Ranking antibody variants against a bacterial growth inhibitor

The target is a bacterial protein described as a growth inhibitor, and the sequence used here may be one domain of it. Its binding site combines strands, a short stretch of helix with the loop that follows, and the amino terminus. All structures and changes in binding below are computational predictions, not experimental observations.

Target sequence: MTSYKQRDIVLVDFGFSEETGSKKRPALIISSEDYHQSRHDVIVMAITSNVKRTFVGDTRIDEWKTAGLLYPSLVAGIIRTIKHTMVIRKLGVLAQHDFQKVSNSIKKVINL

Starting antibody variable domains: VH: QVQLQESGPGLVKPSETLSLTCTVSGFSISDYRWHWVRQAPGKGLEWLGVIDGKGKTEYNTPFTSRLTISVDTSKNQFSLKLSSVTAADTAVYYCAREGQSAFDHWGQGTLVTVSS VL: EIVLTQSPDFQSVTPKEKVTITCRASQSVDIYFHWYQQKPDQSPKLLIKHASTLESGIPSRFSGSGSGTDFTLTINSLEAEDAATYYCQQSLSYPFTFGQGTKLEIK

Antibody residues carry the prefix H: for the heavy chain or L: for the light chain, and target residues have no prefix. Numbering is sequential along each chain shown. Each step mutates the incumbent, meaning the best design so far, and is compared with it.

1. What happens with L:Y94S, which replaces a tyrosine in the third light-chain loop that rests against the target's R89? The mutation is predicted to be severely damaging, so the starting design remains the incumbent. The variant cannot be placed reliably on the target. An aromatic ring offers arginine a broad surface, which serine is probably too small to supply.

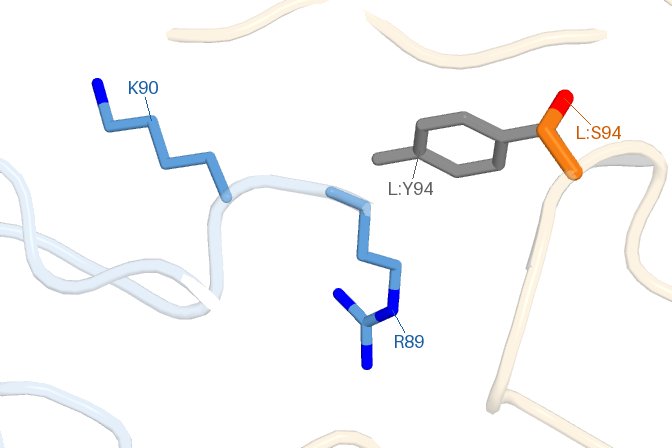
L:Y94S is overlaid on the earlier design's pose, with the old side chain in gray, the new one in orange, and target residues R89 and K90 in blue. In every panel, a dashed line is a polar contact in that particular model; the text follows the consensus of the predictions, so the two can differ.

2. How does H:Y32N + H:Q100I fare? The tyrosine, in the first heavy-chain loop, grazes T66; the glutamine, in the third, lies against K65 and hydrogen-bonds to the L69 backbone. The pair ranks worse and is dropped. Its binding geometry is uncertain. Isoleucine's side chain cannot form that hydrogen bond, but either mutation could be responsible.

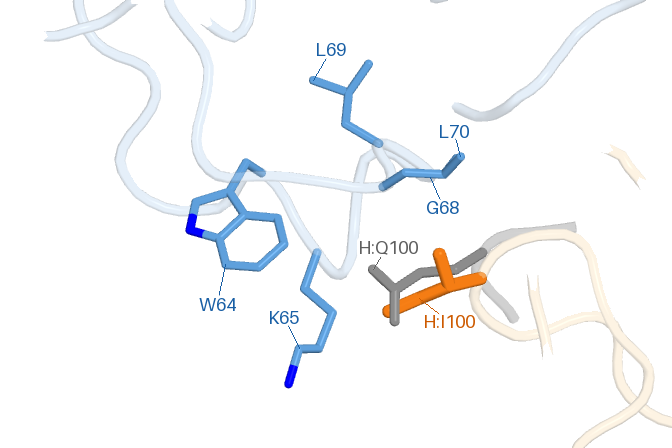
H:Q100I is overlaid on the earlier pose beside target residues W64, K65, G68, L69 and L70.

3. What does H:K56S do to the second heavy-chain loop, where the lysine only brushes S3 and Y4? It is expected to help greatly, and this variant becomes the incumbent. The serine hydrogen-bonds to K90, while nearby H:K54 settles against K5. A small, neutral side chain plausibly suits this lysine-bearing surface better than another long, positive one.

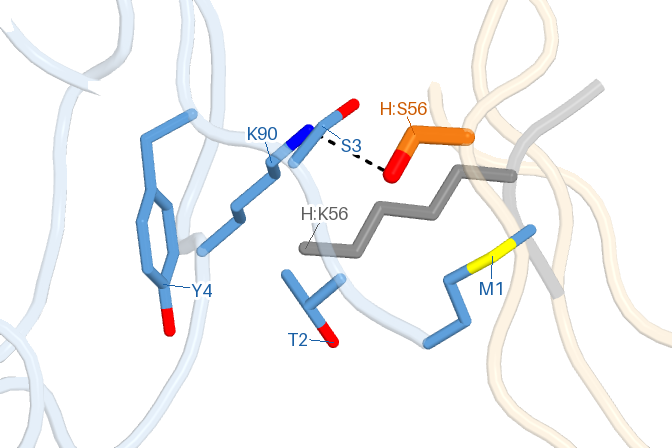
H:K56S is shown with target residues M1, T2, S3, Y4 and K90.

4. What comes of H:K54S + H:G99Q? The lysine leans on K5 and sits near the similarly charged R7, while the glycine, in the third heavy-chain loop, has no lasting contact. This pair ranks better, and both mutations are carried forward. H:S54 skims K5, H:Q99 skims K65, and H:Y32 now rests on T66. Relief of charge repulsion is a reasonable explanation, although neither mutation is tested alone.

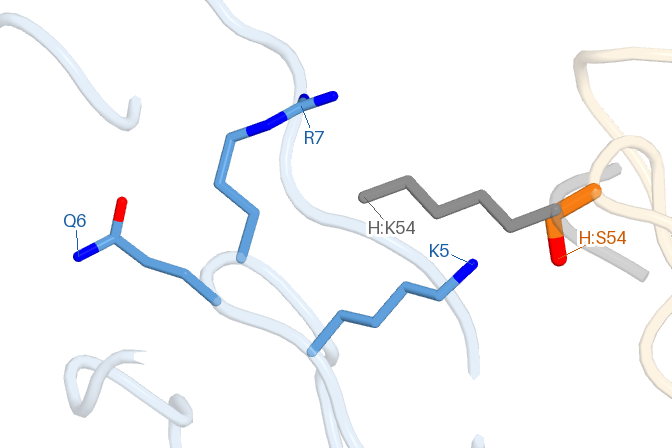
H:K54S appears beside target residues K5, Q6 and R7.

5. Does H:Y32S, which removes the ring resting on T66, change the ranking? The mutation is predicted to be tolerated, with no clear gain, and the incumbent stays. Serine makes no persistent contact with the target, which suggests that the packing against T66 contributes little.

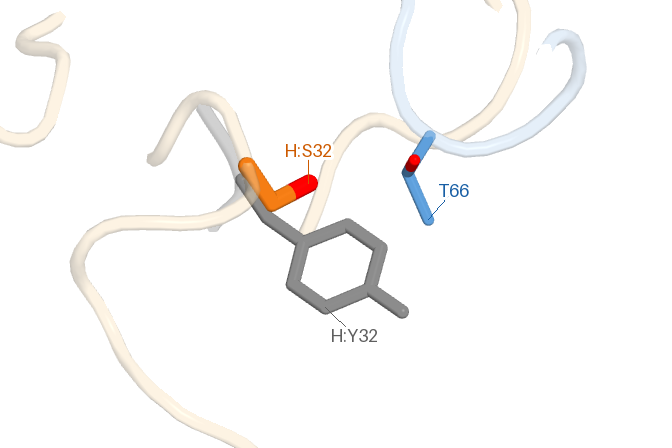
H:Y32S is shown next to target residue T66.

6. What is the effect of L:S91A, at a residue in the third light-chain loop whose backbone hydrogen-bonds to R89? The variant ranks about level and is not adopted. Alanine keeps the bond, which needs no side-chain hydroxyl, and that probably explains the tolerance. Elsewhere, H:R33 approaches the similarly charged K90, and L:I31 loses a contact with Y71.

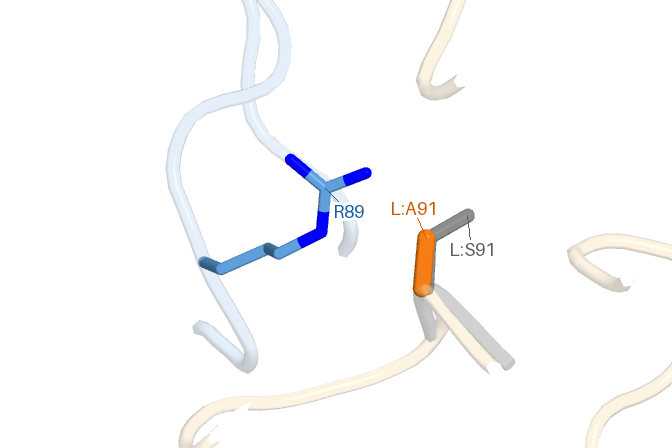
L:S91A is drawn with target residue R89.

7. How about L:L92F next door, where leucine lies against K24 and its backbone hydrogen-bonds to R89? It is expected neither to help nor to hurt appreciably, so leucine stays. Phenylalanine spreads across L11, K24 and I88, but the backbone bond is no longer seen. The wider packing may simply offset that loss.

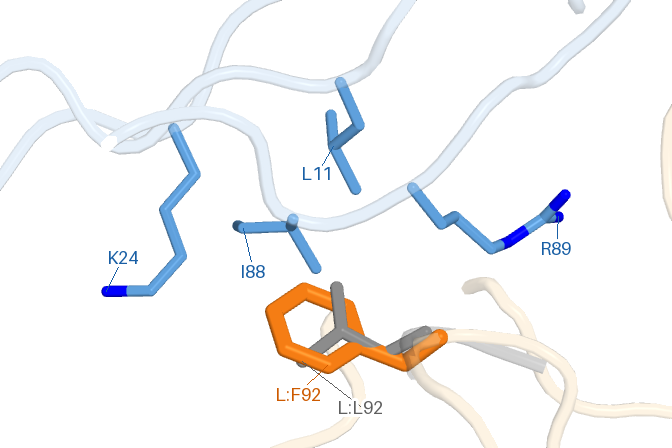
L:L92F appears among target residues L11, K24, I88 and R89.

8. What follows from L:D30G in the first light-chain loop, where aspartate makes only glancing contact with K24? The ranking is essentially unchanged, and the incumbent is retained. Glycine has no consistent target contact. Despite their opposite charges, the aspartate and K24 apparently interact too loosely to matter much.

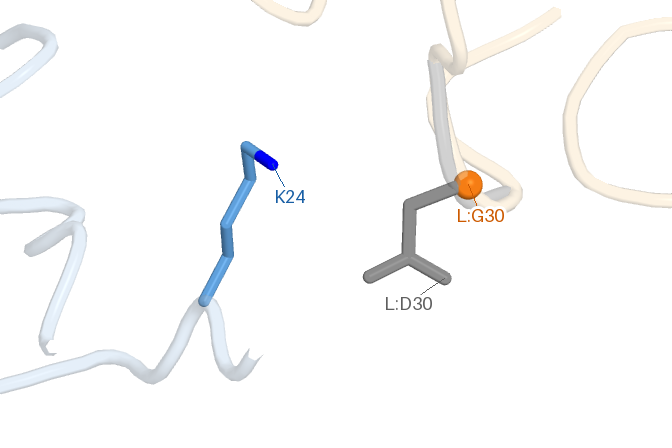
L:D30G is shown near target residue K24.

9. Where does H:S101K + L:Y94N rank? Both original residues meet R89: the serine, in the third heavy-chain loop, through a hydrogen bond, and the tyrosine through packing. The pair ranks far worse and is discarded. No dependable bound arrangement emerges. Lysine could repel R89 and asparagine lacks the aromatic surface, but their effects cannot be separated.

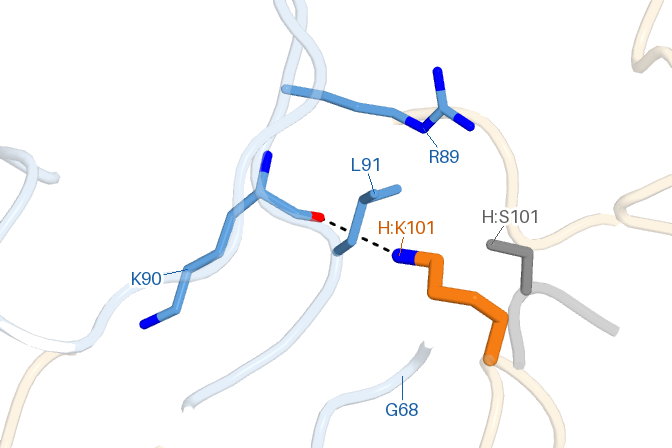
H:S101K is drawn with target residues G68, R89, K90 and L91.

10. What about H:S101G alone, at that same serine hydrogen-bonded to R89? This mutation is expected to hurt, so serine stays. Glycine scarcely reaches R89, and the salt bridge from H:E98 to R89 disappears, as do the contacts of H:Y32 with T66 and L:I31 with Y71. The serine hydroxyl may hold the arginine in position for its other partners.

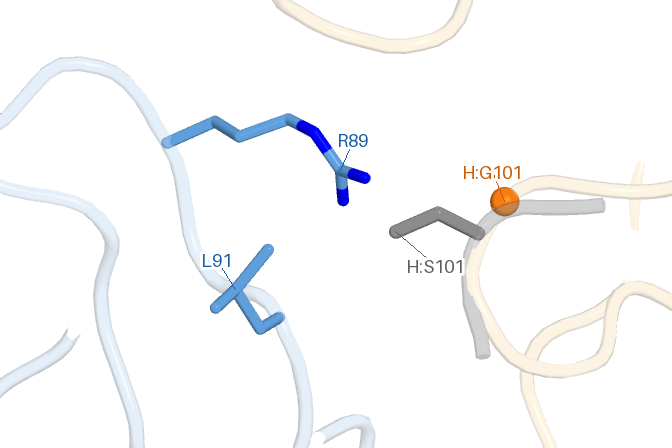
H:S101G appears beside target residues R89 and L91.

11. How does H:S101Q + L:S93Y compare? The heavy-chain serine bonds to R89, whereas the light-chain serine just brushes I88 and R89. The combination is predicted to be damaging and is set aside. Glutamine instead hydrogen-bonds to the G68 backbone and contacts the target's L91, while tyrosine lies against I88. L:I31 and L:Y32 both lose their packing against L70, and L:I31 also leaves Y71. The larger side chains may shift the interface, though neither can be blamed individually.

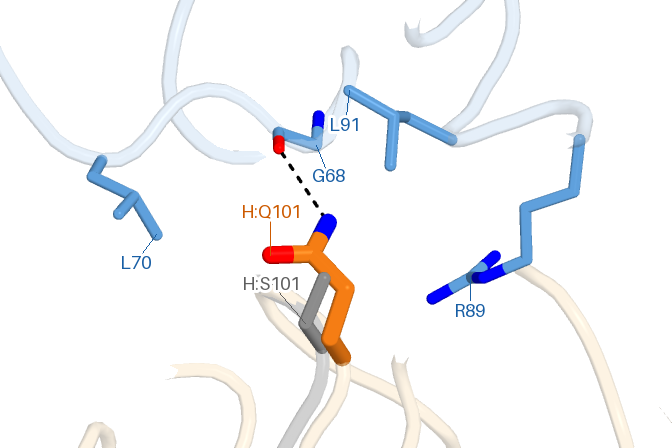
H:S101Q is shown with target residues G68, L70, R89 and L91.

12. What results from H:Q100F + L:Y94E, replacing the glutamine that meets K65 and the L69 backbone, and the tyrosine beside R89? The pair is expected to hurt badly, and the incumbent stands. Phenylalanine contacts W64, K65 and L70 but makes no bond to L69. Glutamate still lies against R89, and L:I31 loses Y71. The new contacts apparently cannot make up for the lost hydrogen bond, the lost tyrosine ring, or both.

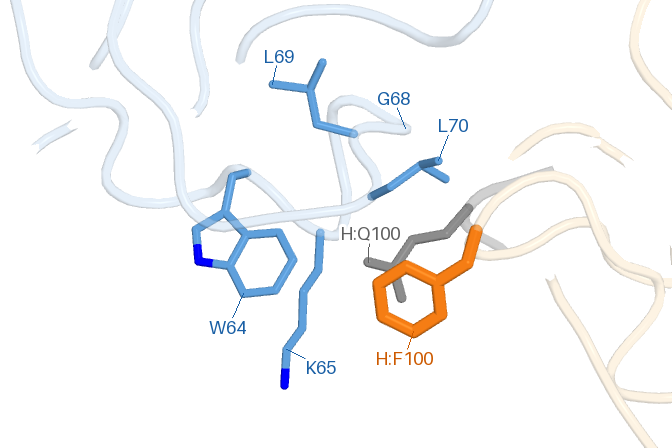
H:Q100F appears among target residues W64, K65, G68, L69 and L70.

13. And H:E58K + H:Q100F? The glutamate, in the second heavy-chain loop, hydrogen-bonds to T2, and the glutamine again starts against K65 and the L69 backbone. This variant ranks far worse and is not kept. Its placement is too uncertain to describe new contacts. Both hydrogen bonds may be lost, and the lysine adds positive charge near an already basic surface.

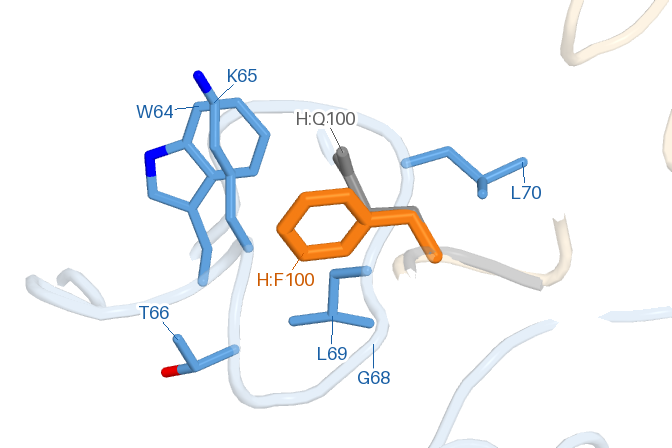
H:Q100F is overlaid on the earlier pose with target residues W64, K65, T66, G68, L69 and L70.

14. What does H:E58N + L:F96Q bring? It changes the glutamate bonded to T2 and a phenylalanine in the third light-chain loop that presses against R89. The pair ranks worse, leaving the incumbent in place. Asparagine retains only a faint contact with T2, as does glutamine with R89. Either loosened interaction could account for the decline.

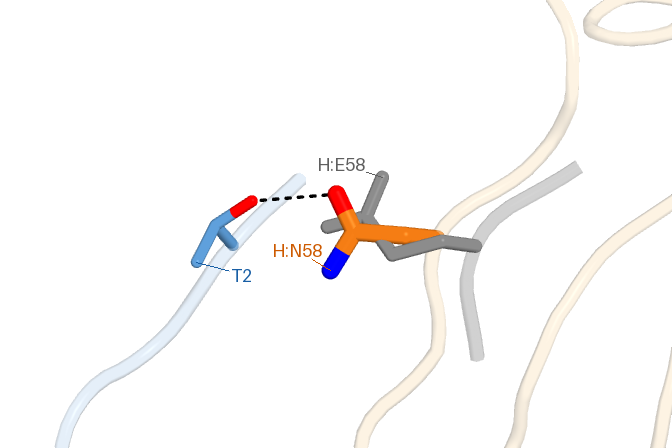
H:E58N is drawn next to target residue T2.

15. How does H:Q100E fare, exchanging amide for carboxylate at the residue that lies against K65 and bonds to the L69 backbone? It is predicted to be strongly damaging and is rejected. Glutamate only grazes W64, K65, L69 and L70. Glutamine's side chain can donate a hydrogen bond to a backbone carbonyl, unlike glutamate, isoleucine or phenylalanine. That ability probably matters more here than a charge complementary to K65.

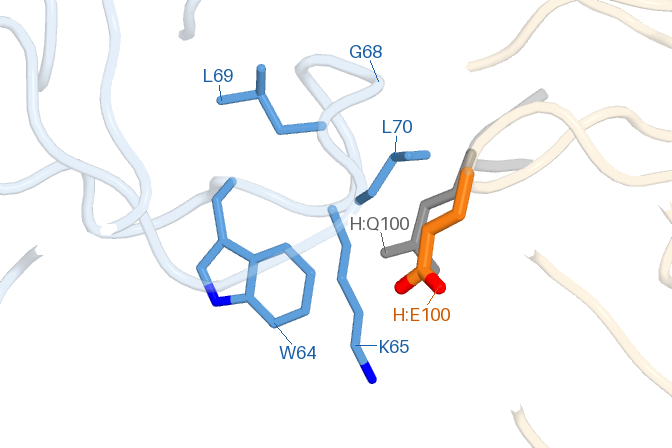
H:Q100E is shown with target residues W64, K65, G68, L69 and L70.

16. What happens with H:R33L in the first heavy-chain loop, where arginine sits close to the target's own R89? The mutation is predicted to be advantageous and joins the incumbent. Leucine fits against the target's K90 and L91. H:D52 gains packing against M1 and K90, though it also nears the similarly charged D8. H:E58 loses its bond to T2, and L:I31 its contact with Y71. Trading charge repulsion for nonpolar packing probably outweighs these costs.

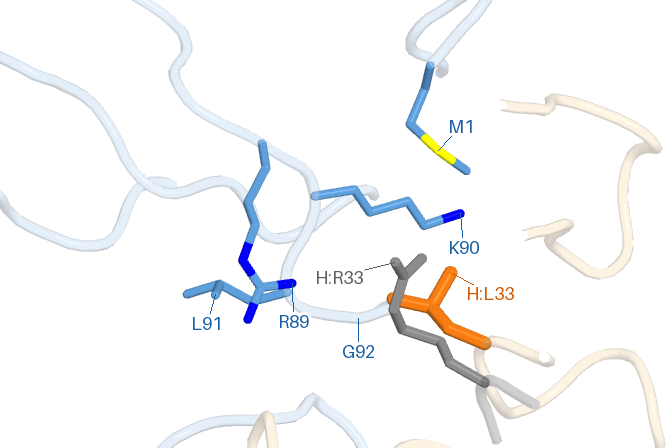
H:R33L appears among target residues M1, R89, K90, L91 and G92.

The best design overall carries H:R33L + H:K54S + H:K56S + H:G99Q. It ranks far better than the start, and its interface is predicted with confidence.

Final sequence: VH: QVQLQESGPGLVKPSETLSLTCTVSGFSISDYLWHWVRQAPGKGLEWLGVIDGSGSTEYNTPFTSRLTISVDTSKNQFSLKLSSVTAADTAVYYCAREQQSAFDHWGQGTLVTVSS VL: EIVLTQSPDFQSVTPKEKVTITCRASQSVDIYFHWYQQKPDQSPKLLIKHASTLESGIPSRFSGSGSGTDFTLTINSLEAEDAATYYCQQSLSYPFTFGQGTKLEIK

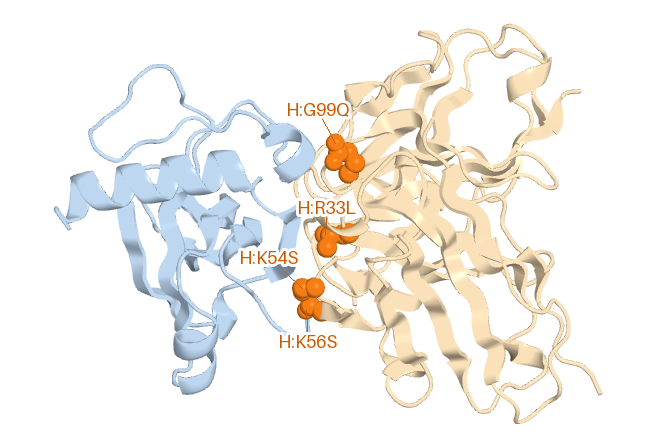
The whole final complex is shown with the target in pale blue, the antibody in pale orange, and side chains that differ from the start as orange spheres.

The predictions favor a binder that surrounds R89 with complementary partners. H:E98 supplies a salt bridge, H:S101 a small hydrogen-bonding side chain, and L:Y94 and L:F96 aromatic surfaces, while the backbones of L:S91 and L:L92 add hydrogen bonds. Single mutations support keeping H:S101 and L:Y94; the evidence for L:F96 comes from a pair, and that for H:E98 from modelled contacts only. A second anchor is H:Q100, whose neutral amide reaches the L69 backbone, with L:I31 and L:H50 resting on neighboring L70.

Facing K90 and the amino terminus, the predictions favor less positive charge on the heavy chain. That means nonpolar H:L33, acidic H:D52 paired with K90, and small, polar H:S56, which in the final model contacts M1 and hydrogen-bonds to T2 and S3. H:S54 fits this pattern, although it arrives together with H:Q99.

There is room for variation at H:Y32, L:D30, L:S91 and L:L92, where the single mutations tried are predicted to be tolerated. The changes to avoid are placing positive side chains against this basic surface, stripping aromatic rings from around R89, and giving up the hydrogen bonds of H:Q100 or H:S101 for extra bulk or charge.